The surface this binder covers is a patchwork of loops on a bacterial aldo/keto reductase, where aromatic and aliphatic side chains mingle with charged ones. The binder is a miniprotein of 83 residues.

The target reads: MEYVRLGTTGMKVSRVCLGMMSYGDPARWQEWVLDEEGAEPLVRKAAEAGVTFFDTADTYSAGASEEVTGSLLRKIFTRREEYVLATKVYFPVEIATNDHGLSRKHIHAAIDASLTRLGTDYVDLYQIHRWDDNTPIEETMEALNDLVRAGKVRYIGASTMYAWQFAKAQHVAERHGWTKFVAMQPHYNKWFTSGMKKSACTLAA

The starting design reads: SRSVMIMIMAEDGKAIIYLYGNSPRARKIARALKKAFKASKNLEEIFRSSEKILESYGIEDYEIIPQGRGRLLVYYEDPALPQ

The predicted pose of the binder on its target:
């Protein structure tokens, strides 16, 4: 397994990242979504092959993917430092008035819920899943910076946005001396069926 | 905003839609997705039919997310909607 730095950071990740979308609550879709017991041999095999980079999101199986991911990684790895854990925020987990988006209110609620489901006091990479047209980007970037300063998040990243949106977010962070995105994850739909994806080690432009 | 989110949920033998980004076009798409959700037997059918519906409306940027417990979250950017 090859290990690379995530963007320009000092954090090393396996070149292969395991996406956790298919591990969660099988209920209606047992063929495609596995519970913890079903997922364990697959995640263990990936770890044995040298995968140390795992990517989930709070919306996957309405939080069950984060629960399965956190539980399996604690079972498979000896120490928390042996793996790099990424999750995402934007989409709802439960239906409510402030249930999605990238407002300061939602970001603070979402990270605390994610840490509880993951069973850890920090994530290595926290990604905005989608651009939020209804929140000023300064509000979003300040909230993400506050999470890094609070020690709940080590690094922040982006997922699925236009180059101009990414550049605007990076400019805002630089102007204010806030933490910048260290990675950009490409669109998911083309990789869903493989269950395995290449690590998104793209430096911010 | 061009972004639309649709949560489709099974409840008491019925399918219920929660729609974020309400418009006549979004309501049409949501009803088509609900019919496909009810007709589908597995995740592959749900993905295929949902993709076909969205693409038939000229939508190229979308994400289809299983929520567990028979829920489906569909997000898309609709170029036909005003900014």

All the structures and binding effects we discuss are computed, and none has been checked by experiment. Each mutant is built on the best design so far, the incumbent, and compared with it. Mutations are always in the binder.

## Histidine at 62

Histidine in place of Tyr62, in the third strand, is predicted to be neutral. Both residues hydrogen-bond to the target's His187 through backbone, which the swap preserves. We keep the starting design.

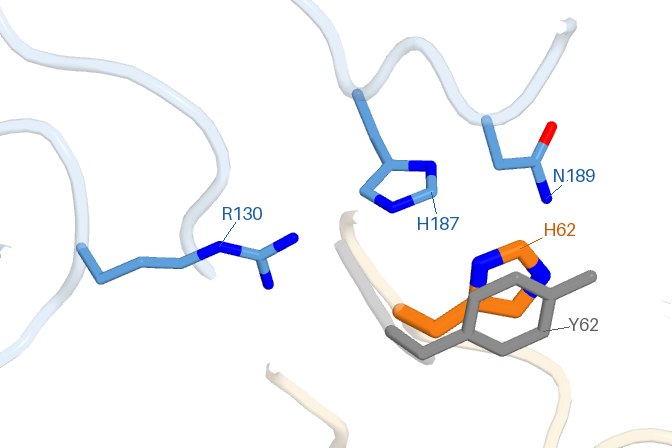
Histidine (orange) in place of Tyr62 (gray), with target residues Arg130, His187 and Asn189 in blue. The close-ups each come from a single predicted structure, whose polar contacts are dashed; a bond that most other predictions lack is treated as absent in the text.

## Positions 69 and 75

Tyrosine in place of Arg69, with glutamate in place of Tyr75, ranks lower. The new loop tyrosine rests on the target's Ala62. In the fourth strand, Glu75 gains a salt bridge to the target's Arg130 but gives up packing on its Tyr90. The charge pair may not repay the lost ring, though either mutation could be responsible.

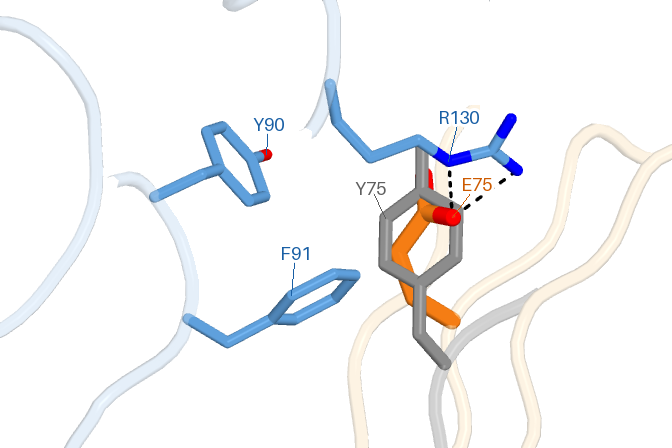
Glutamate in place of Tyr75, beside target Tyr90, Phe91 and Arg130.

## Lysine at 68

Lysine in place of Gly68 leaves the ranking about level. It reaches the target's Ala62, but neighboring Pro66 loses its backbone hydrogen bond to the target's Ser61, perhaps cancelling the gain.

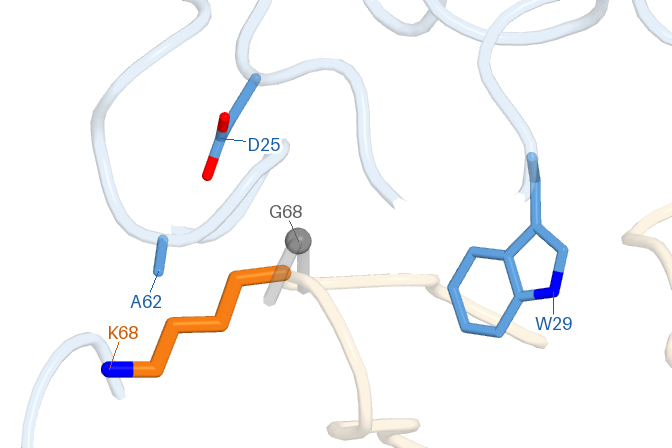
Lysine in place of Gly68, near target Asp25, Trp29 and Ala62.

## Tryptophan at 62

With tryptophan in place of Tyr62, the mutant is expected to be a stronger binder and becomes the incumbent. Its local contacts hardly explain this: the bond to the target's His187 goes, and the tryptophan only grazes the surface. The benefit may be indirect, since the binder's Ser40 and Arg69 gain backbone hydrogen bonds to target Arg28 and Asp25, respectively.

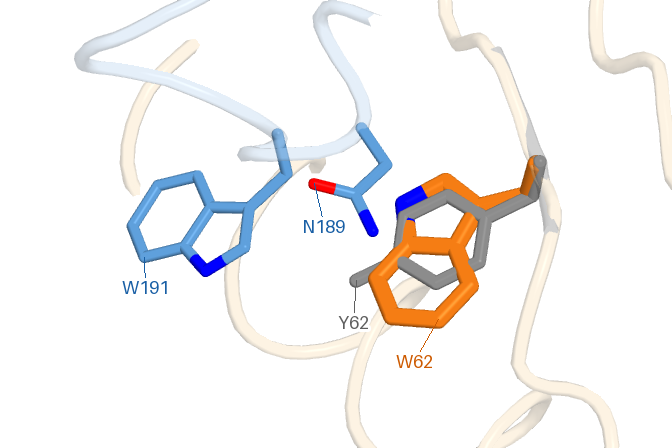
Tryptophan in place of Tyr62, near target Asn189 and Trp191.

## Positions 40 and 72

Alanine in place of Ser40 and phenylalanine in place of Leu72 together underperform in silico. The loop at 40 loses its bond to the target's Arg28, and Phe72 finds no lasting partner. Packing on the target's Ile95 also rearranges, so we cannot single out a cause.

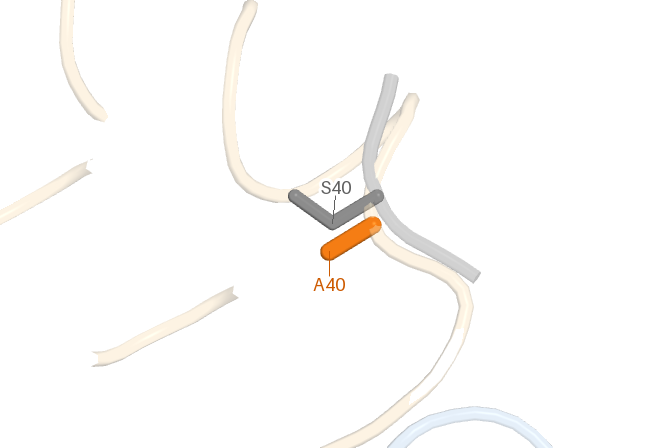
Alanine in place of Ser40, with the old binder laid onto the new pose and no target residue close enough to draw.

## Positions 5 and 43

Tyrosine in place of Met5, with methionine in place of Leu43, ranks far lower. Both keep their old packing partners and even add hydrogen bonds, to target Tyr90 and Glu31, respectively. However, the binder's Met9 leaves target Ile95, and its Tyr20 leaves target Asp99. Possibly the bulkier ring in the first strand displaces its neighbors.

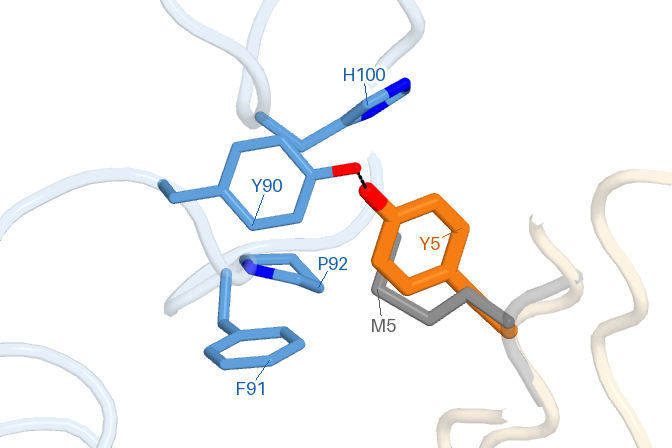
Tyrosine in place of Met5, among target Tyr90, Phe91, Pro92 and His100.

## Positions 60 and 71

Aspartate in place of both Glu60 and Arg71 makes no appreciable difference to the ranking. These marginal positions gain backbone hydrogen bonds to the target's Asn189 and Trp29, respectively, with no predicted payoff.

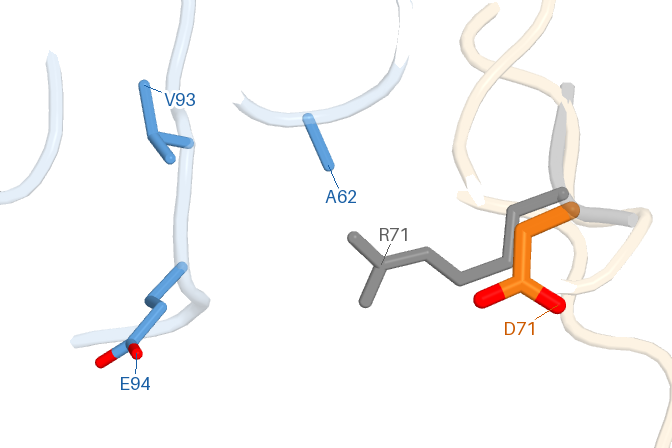
Aspartate in place of Arg71, near target Ala62, Val93 and Glu94.

## Positions 37 and 68

Methionine in place of Phe37, alongside alanine in place of Gly68, is predicted to be deleterious. Phe37, in the first helix, lies against the target's Arg28 and Trp29, whereas methionine holds neither. Position 68 stays peripheral, making the missing ring the likelier cause.

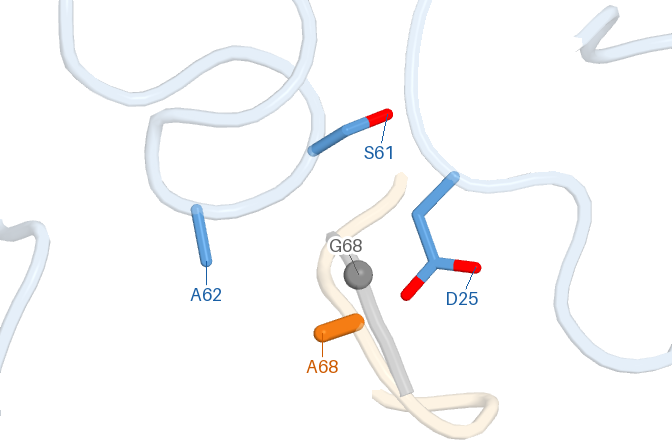
Alanine in place of Gly68, near target Asp25, Ser61 and Ala62.

## Lysine at 5

Lysine in place of Met5 is expected to give a far weaker binder. Methionine nestles against the target's Phe91, Pro92 and His100; with lysine, the complex cannot be placed reliably, so we have no new contacts to read. Burying a charge there would plausibly be costly. Taken with the tyrosine mutant, this suggests a need for a flexible, nonpolar side chain.

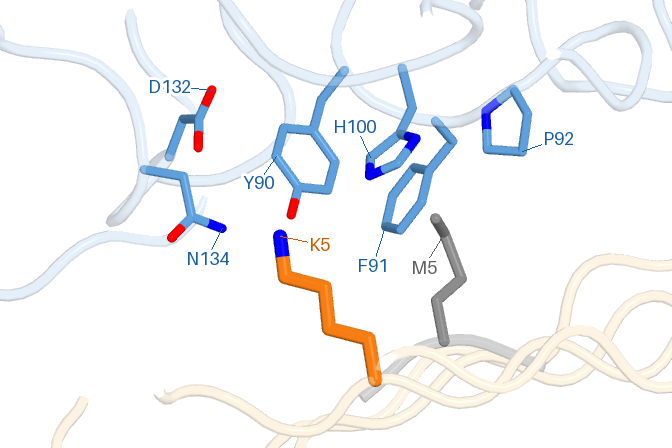
Lysine in place of Met5, laid onto the earlier design's pose near target Tyr90, Phe91, Pro92 and His100.

## Positions 1 and 62

Glutamine in place of Ser1, with tyrosine in place of Trp62, ranks lower. Both positions only skim the target before and after, so their contacts tell us little. The result fits the earlier preference for tryptophan, although glutamine may contribute.

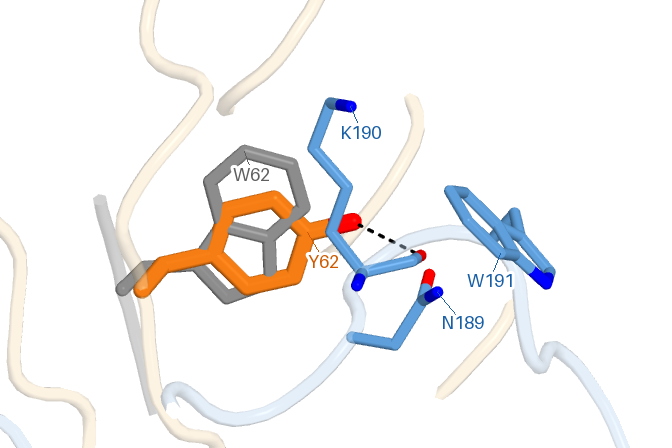
Tyrosine in place of Trp62, near target Asn189, Lys190 and Trp191.

## Isoleucine at 69

Isoleucine in place of Arg69 underperforms in silico. Arginine has a backbone hydrogen bond to the target's Asp25 and a salt bridge to its Glu94. Isoleucine trades these for packing on target Ala27, and the binder's backbone bonds to target Arg28 also vanish. A branched, greasy residue seems ill suited to this polar edge.

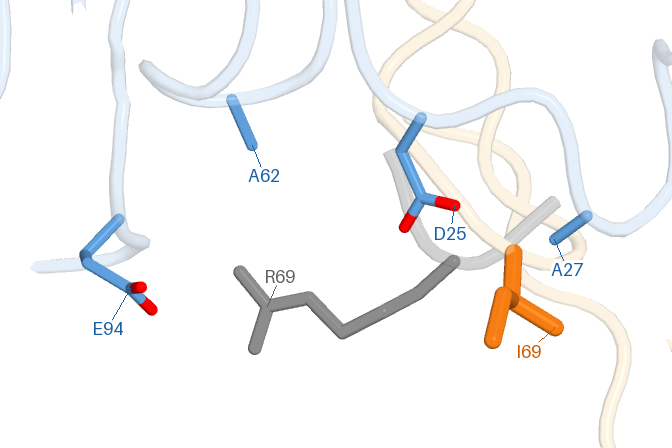
Isoleucine in place of Arg69, near target Asp25, Ala27, Ala62 and Glu94.

## Positions 43 and 69

Glutamate in place of Leu43 and tyrosine in place of Arg69 are jointly predicted to be deleterious. In the second helix, glutamate still meets the target's Trp29 and Trp32 and adds hydrogen bonds, but brings negative charge close to its Glu31. Tyrosine drops the links to target Asp25 and Glu94. Either change could hurt.

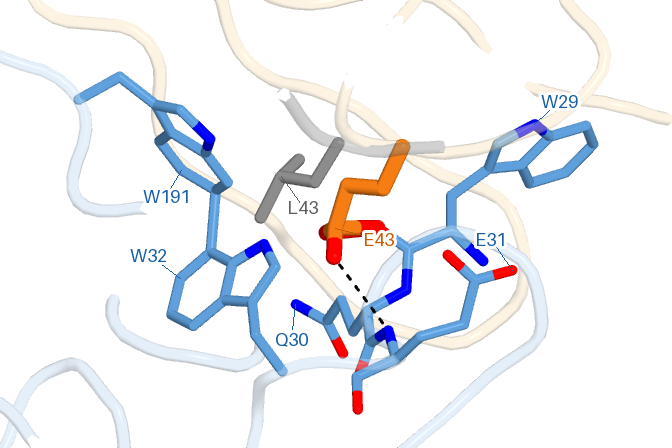
Glutamate in place of Leu43, beside target Trp29, Glu31 and Trp32.

## Glutamine at 9

Glutamine in place of Met9 ranks lower. Methionine touches the target's Ile95, while the polar amide has no stable contact. Backbone bonds to target Asp25 and Arg28 disappear too, so the cost may extend beyond this strand.

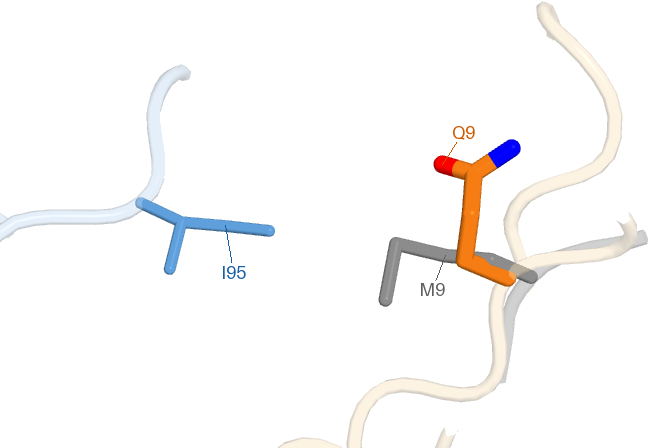
Glutamine in place of Met9, near target Ile95.

## Isoleucine at 20

Isoleucine in place of Tyr20, in the second strand, is predicted to be neutral. It keeps the packing on the target's His100 while losing the hydrogen bond to its Asp99, which suggests that bond is dispensable.

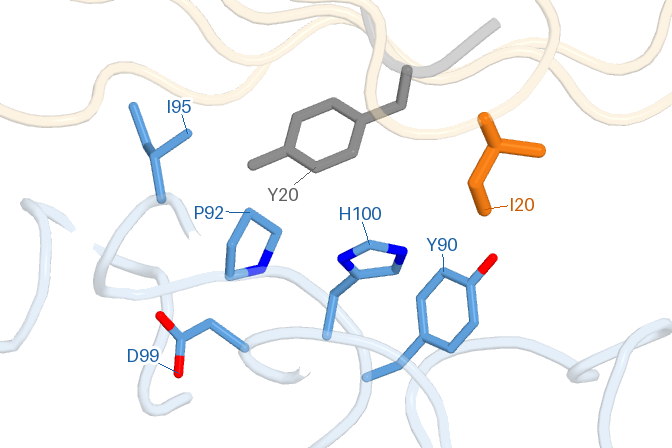
Isoleucine in place of Tyr20, with target Ile95, Asp99 and His100 nearby.

## Glutamate at 69

Glutamate in place of Arg69 ranks about level, despite reversing the charge. The salt bridge to the target's Glu94 goes, but the backbone bond to its Asp25 survives. Since the isoleucine mutant loses both, we infer that the backbone bond matters more.

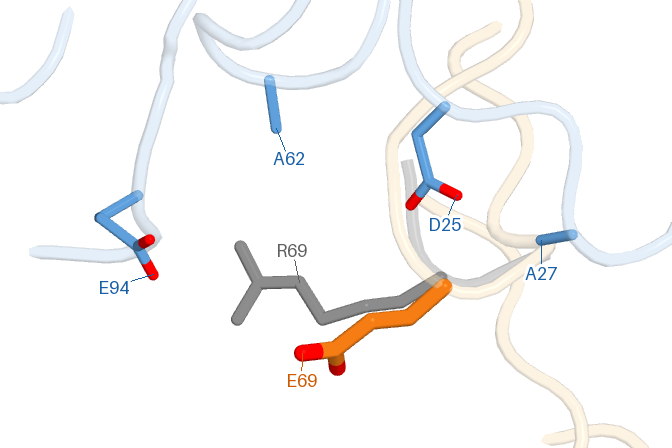
Glutamate in place of Arg69, near target Asp25, Ala27, Ala62 and Glu94.

## Methionine at 66

With methionine in place of Pro66, we expect a much weaker binder. Packing on the target's Trp29 remains, but contact with its Met21 and the backbone pairing with its Ser61 are lost, as are bonds to its Asp25 and Arg28. Proline's rigid ring may hold the third strand in a shape that supports them.

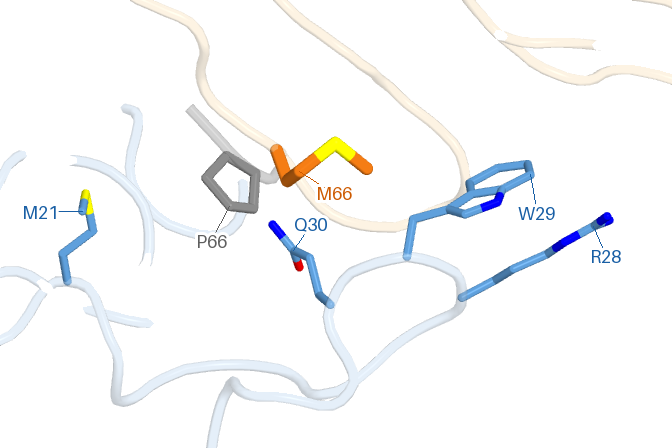
Methionine in place of Pro66, near target Met21, Arg28, Trp29 and Gln30.

## Glutamate at 10

Glutamate in place of Ala10, in the first strand, outperforms the incumbent in silico and is carried forward. Like alanine, it only brushes the target's Arg28, so attraction between the charges is a conjecture. Elsewhere, the binder's Gln67 gains hydrogen bonds to the backbone of target Ala62 and Pro92, while its Met9 slips off target Ile95.

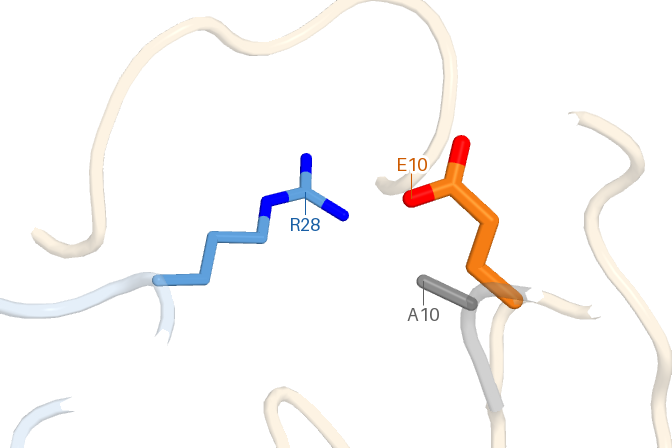
Glutamate in place of Ala10, near target Arg28.

## Positions 67 and 69

Tryptophan in place of Gln67, with lysine in place of Arg69, is predicted to be beneficial, and both are kept. Tryptophan still hydrogen-bonds to the target's Thr59 and Pro92, and now spreads across its loop from Pro92 to Ile95. Lysine retains the backbone bond to target Asp25 without the salt bridge. The broad indole contact is an attractive explanation, but neither mutation is tested alone.

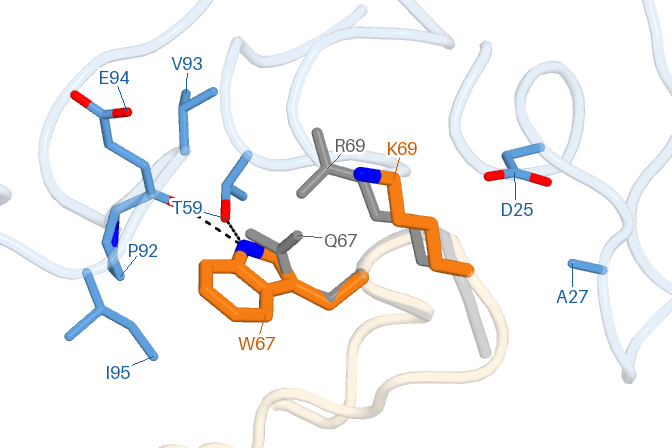
Tryptophan in place of Gln67 and lysine in place of Arg69, with target Asp25, Thr59 and Pro92 through Ile95.

## What the target wants

That last mutant is the best overall. Carrying Glu10, Trp62, Trp67 and Lys69, it ranks far above the start, with a confidently predicted interface.

Its sequence is: SRSVMIMIMEEDGKAIIYLYGNSPRARKIARALKKAFKASKNLEEIFRSSEKILESYGIEDWEIIPWGKGRLLVYYEDPALPQ

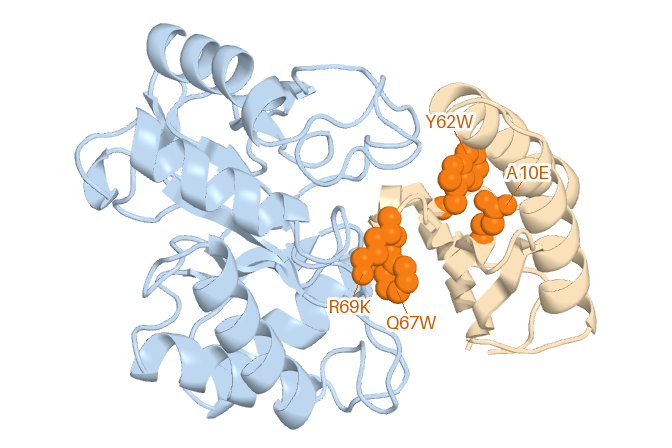
The final complex, with the target pale blue, the binder pale orange and side chains that differ from the start as orange spheres.

The predictions favor nonpolar cover for the target's Phe91, Pro92 and Ile95, supplied by the binder's Met5, Met7, Tyr18, Ile65, Trp67, Leu73 and Tyr75. They also favor Phe37 and Leu43 against the target's tryptophan-bearing loop, although the evidence there comes from paired mutations. The binder's Asp61 and Glu63 pair with target Arg130, but neither is varied.

Elsewhere on the binder, the models prefer proline at 66, tryptophan at 62, glutamate at 10, and a long polar residue at 69 that preserves the backbone bond to target Asp25. They argue against lysine at 5, glutamine at 9, methionine at 66 and isoleucine at 69, and more tentatively against trading established hydrophobic packing for an extra polar contact.